A tyrosine flanked by two methionines lies beside the exposed strand edges of LptC, a bacterial periplasmic protein that helps export lipopolysaccharide. A 71-residue minibinder is modelled against this site.

Target sequence: MPRLLALSFLGLLATACAPRRPAPGAANEPRPDVVLEGAHLRSYEGDTLQVSGTASRVNYRRAGGEVQATEVVVRLPPGKGSPASQQEGTTITAPNMDGSLASKRWVGSGGVVVQTAEGLVANTPRLTYDSDARRAHGDEGVTMRGPDYQMRADRFTLSSADQTFTFEGTVQAVLGGATE

Starting binder: SDDDEELEVRFPRAKVQIDLLNSKYFLLEIEAYMPKGGKMKKAVEKKVIKVKDIFKQMDRFYRKIRKELNA

Binder strand 1 pairs with target residues Val171 to Leu175, strand 2 pairs with Gln163 to Gly169, and the helix rests against the tyrosine, Tyr149. All target residues named here are numbered above 100, and lower numbers belong to the binder. The structures and effects described are computed predictions, plausible but untested by experiment. Each variant is made from and compared with the parent sequence, the best design up to that point.

P12K, in the turn between the binder's first two strands, is predicted to be very harmful. Pro12 makes a hydrogen bond through its backbone to target Thr170, whereas the lysine variant cannot be placed reliably on the target. Proline may hold the turn in a shape that lets both strands pair.

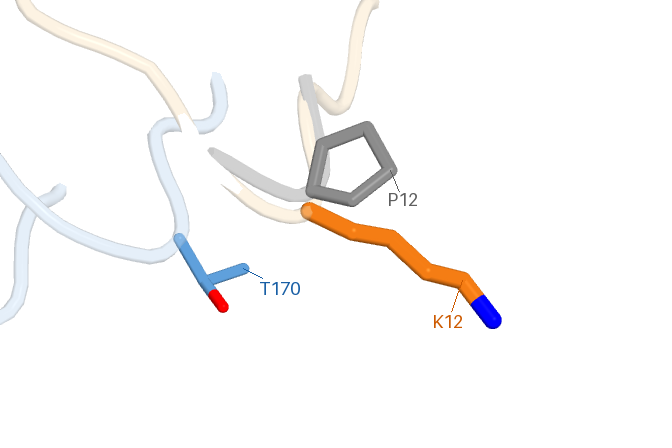
P12K is shown near Thr170, with the old side chain in gray, the new one in orange and the target in blue. These views use one predicted model apiece and draw its polar contacts as dashes; the discussion ignores those that don't recur across predictions.

K52I, in the loop before the helix, is predicted to be harmful. Lys52 only grazes target Tyr149, while isoleucine settles against Pro147. The added contact does not explain the decline.

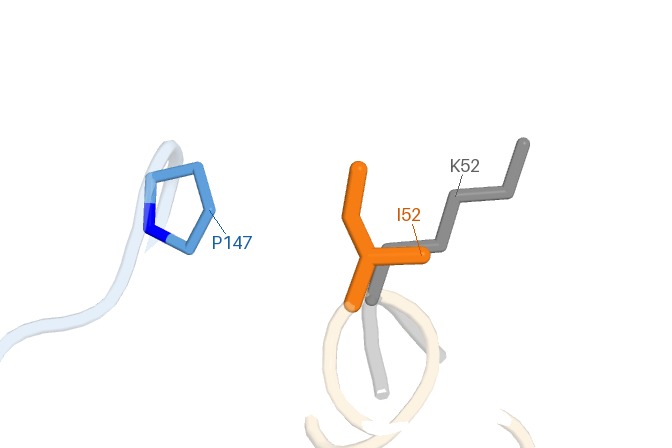
K52I is shown beside target Pro147.

On strand 2, V16W is predicted to be severely harmful. Val16 pairs its backbone with target Phe167 and rests against Val171. With tryptophan, no dependable complex emerges, which suggests that the indole is too large to fit between the paired strands.

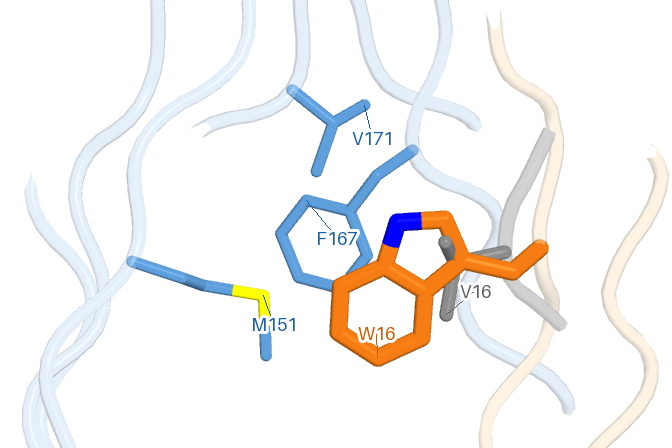
V16W is shown among target Met151, Phe167 and Val171.

A14K/D19T changes both ends of strand 2 and is predicted to be very harmful. Ala14 pairs with target Gly169 and tucks against Val171, while Asp19 hydrogen-bonds to Thr164. The variant has no well-defined binding position. Crowding by lysine and loss of the aspartate bond are both possible causes.

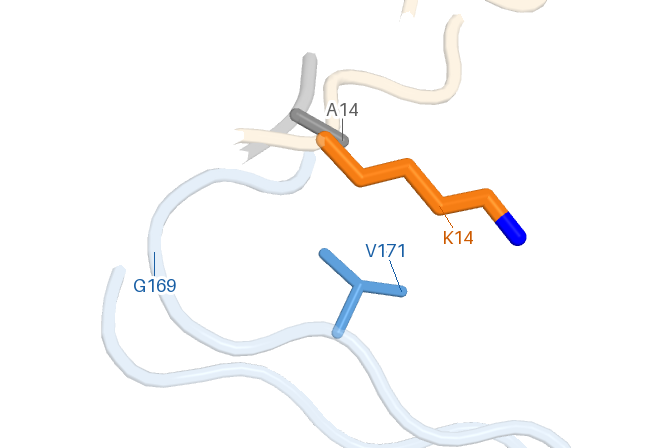
A14K is shown with target Gly169 and Val171.

Y62F, on the helix, is predicted to be very helpful. Tyr62 has no consistent target contact, but phenylalanine lies against Met151, Val171 and Ala173. Removing the hydroxyl probably lets the ring enter this nonpolar patch without burying a polar group. Nearby contacts shift too: binder Val16 trades Val171 for Phe167, Ile18 leaves Phe167, and Ile54 leaves Tyr149. This variant becomes the parent sequence.

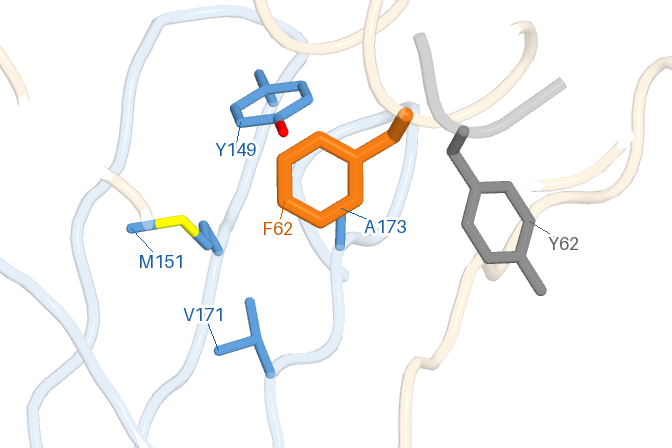
Y62F is shown with target Tyr149, Met151, Val171 and Ala173, the old binder superimposed on the new pose.

The strand 2 change I18Y is predicted to be strongly harmful. Ile18 touches target Met144 and pairs with the backbone of Phe165, while the tyrosine variant finds no reliable placement. This inward-facing position seems ill suited to a large ring with a polar tip.

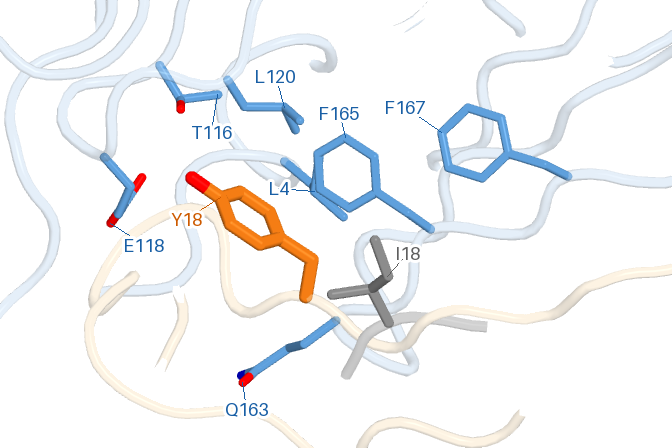
I18Y is overlaid on the earlier design's pose, near target Thr116, Glu118, Leu120, Gln163, Phe165 and Phe167.

E8K/F55I, on strand 1 and the helix, is predicted to be very harmful. Lys8 keeps the contact with target Val174 but loses the hydrogen bond that glutamate makes to Gln172. Phe55 spreads over Leu120, Arg145 to Pro147, and Tyr149, of which isoleucine retains only Tyr149. Either change could be responsible, and new contacts along target Ala173 to Leu175 do not compensate.

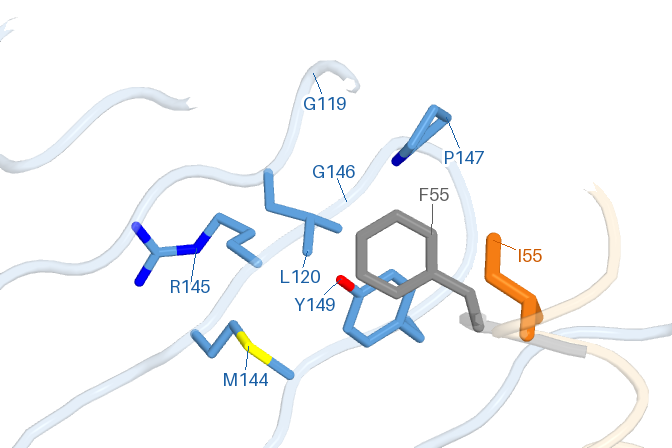
F55I is shown with target Leu120, Met144 to Pro147, and Tyr149.

For P12F/M58L, the predicted effect is very harmful. The variant replaces both the turn proline that bonds to target Thr170 and the helix methionine lying against Met144, Tyr149 and Met151, and no trustworthy complex results. An altered turn would agree with P12K, although branched leucine may also fit less well than flexible methionine.

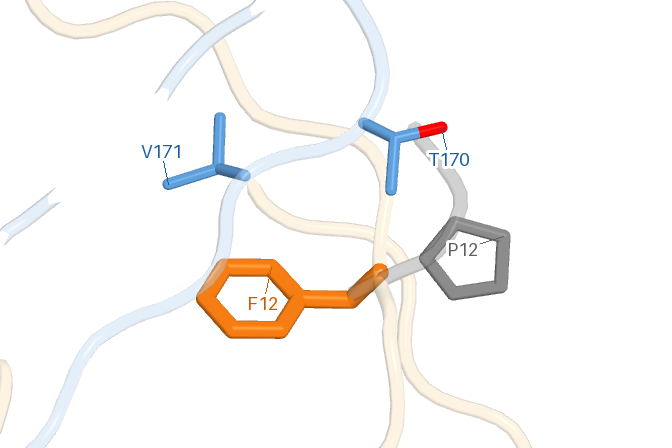
P12F is shown beside target Thr170 and Val171.

L20I/I54L, on strand 2 and the helix, is predicted to be helpful. Ile20 keeps the backbone bond to target Gln163 and adds packing against Thr116, Glu118, Leu120, Gln163 and Phe165. Leu54 brushes Leu120 and Met144, where Ile54 has no lasting contact, and binder Ile18 also reaches Leu120. The fuller packing suggests a role for position 20, but neither change is tested alone. Both are carried forward.

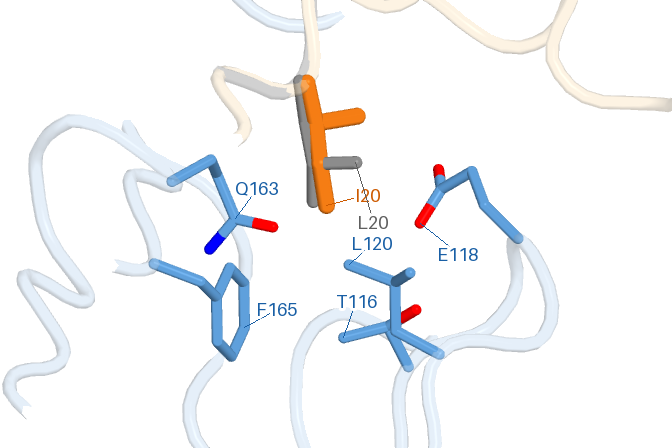
L20I is shown with target Thr116, Glu118, Leu120, Gln163 and Phe165, the old binder superimposed on the new pose.

K15E reverses a charge on strand 2 and is predicted to be strongly harmful. Both side chains lie against target Thr166 and Glu168, but glutamate brings its negative charge close to that of Glu168, making repulsion the likely cause. Binder Arg10 also loses contact with Gln172.

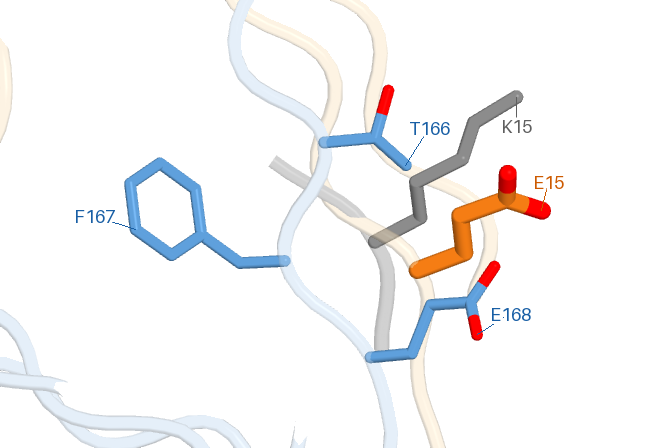
K15E is shown opposite target Thr166, Phe167 and Glu168.

F55G removes a helix side chain and is predicted to be helpful. The phenyl ring covers target Met144 to Pro147 and Tyr149, whereas glycine only skims Asp148, Tyr149 and Leu175. Elsewhere, binder Glu6 reaches Gly177, Val9 meets Ala173, and Pro12 gains a bond to the backbone of Thr170, although Val16 loses its packing against Phe167. Less bulk may let strand 1 and the turn seat more closely. Gly55 joins the parent sequence.

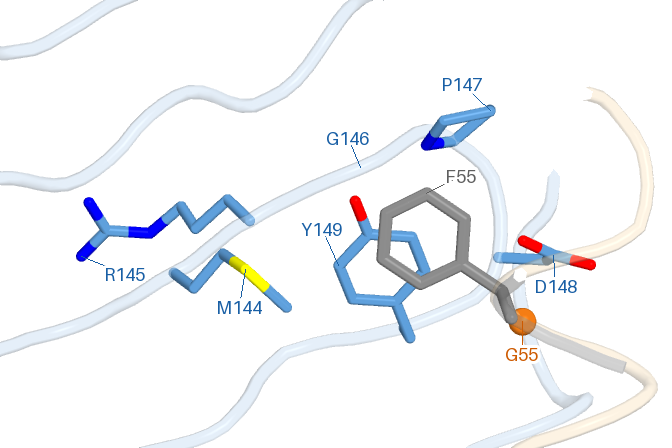
F55G is shown against target residues Met144 to Tyr149.

On strand 3, F26L is predicted to be harmless, leaving the design about level with the parent sequence. Phe26 contacts target Glu118 and Leu120, while leucine has no steady partner, and binder Glu6 and Ile18 lose contact with Gly177 and Leu120, respectively. These contacts appear dispensable, but the change brings no gain and Phe26 stays.

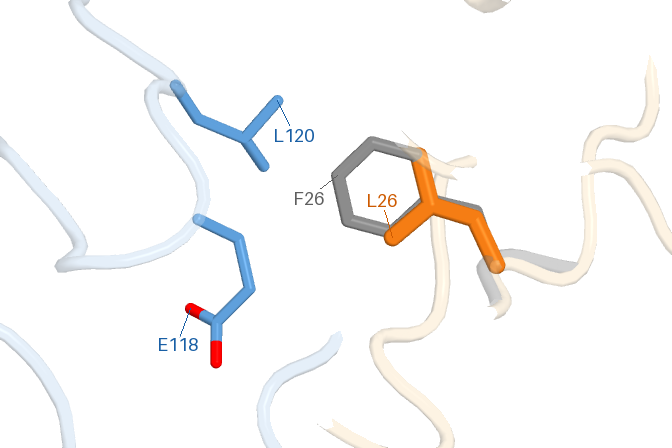
F26L is shown near target Glu118 and Leu120.

P12Y/G55V is predicted to be very harmful. Tyr12 keeps one hydrogen bond to target Thr170 but loses the one joining the two backbones. Val55 presses on Tyr149, which glycine hardly reaches, and binder Ile18 comes away from Leu120 and Met144. The altered turn, the branched side chain on the helix, or both may disturb the seating of the strands.

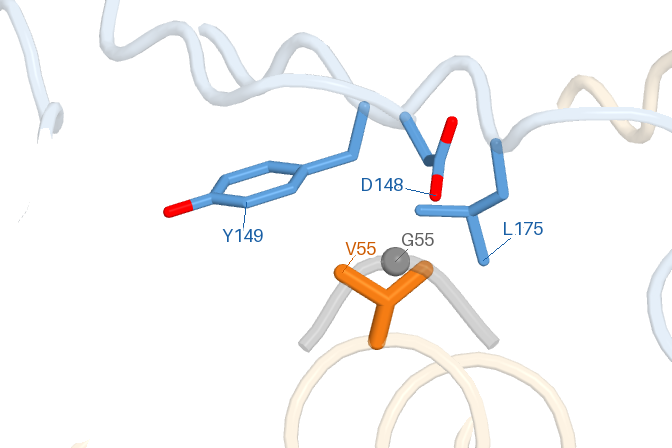
G55V is shown with target Asp148, Tyr149 and Leu175.

A harmful effect is predicted for E8M/G55Y. Met8 makes only glancing contact where glutamate rests on target Val174. Tyr55 hydrogen-bonds to the Arg145 backbone and covers much of the surface that Phe55 occupies in earlier designs, yet binder Glu6 leaves Gly177 and Pro12 loses its bond to the Thr170 backbone. This partial reversal of the F55G gains is consistent with a cost of bulk at position 55, although E8M may contribute.

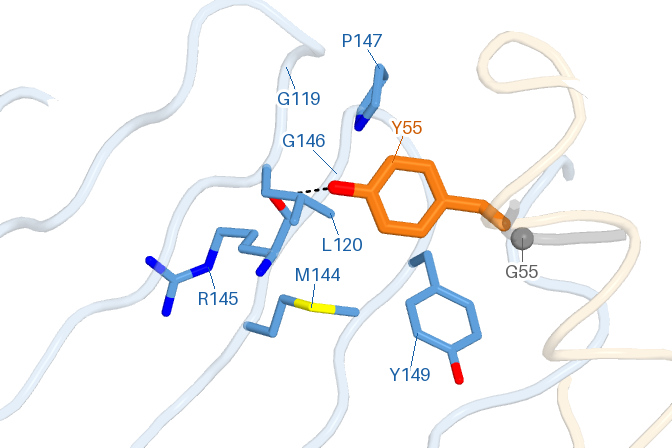
G55Y is shown with target Leu120, Met144 to Pro147, and Tyr149.

P12K, now made in the current parent sequence, is predicted to be harmful. Lys12 retains one hydrogen bond to target Thr170 but lacks proline's backbone-to-backbone bond. Binder Glu6 loses Val174 and Gly177, and Ile20 no longer packs against Gln163. The penalty is smaller than in the starting binder, perhaps because the rest of the interface now holds the complex in place.

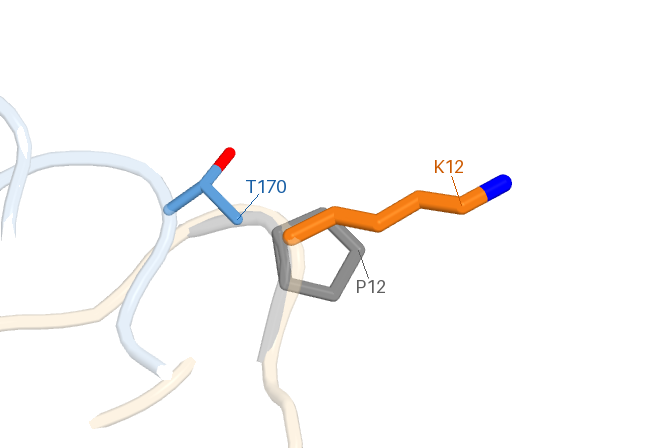
P12K in the later parent sequence is shown beside target Thr170.

The best design carries L20I/I54L/F55G/Y62F. It is predicted to be far better than the starting binder, and its interface is modelled with confidence.

Final binder: SDDDEELEVRFPRAKVQIDILNSKYFLLEIEAYMPKGGKMKKAVEKKVIKVKDLGKQMDRFFRKIRKELNA

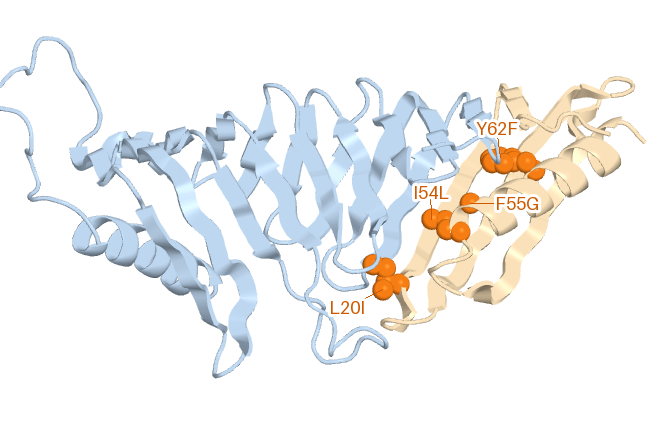
The final complex is shown with the target in pale blue, the binder in pale orange and the side chains that differ from the start as orange spheres.

The predictions favor a binder that pairs two strands with the target's edges, through binder positions 7, 9 and 11 and positions 14, 16, 18 and 20, with proline at 12 in the connecting turn. Along strand 2 they favor compact nonpolar side chains (Ala14, Val16, Ile18 and Ile20), with Lys15 beside target Glu168. On the helix they prefer phenylalanine at 62, against target Val171 and Ala173, and glycine at 55, near Tyr149. Support for Glu8, Ala14, Asp19, Ile20, Leu54 and Met58 comes only from paired changes, and position 26 accepts either phenylalanine or leucine.

The predictions argue against replacing Pro12, placing large aromatic rings at 16 or 18, or putting a negative charge at 15, isoleucine at 52 or a hydroxyl on the ring at 62. At position 55, extra side-chain contact appears to be worth less than close seating of the paired strands.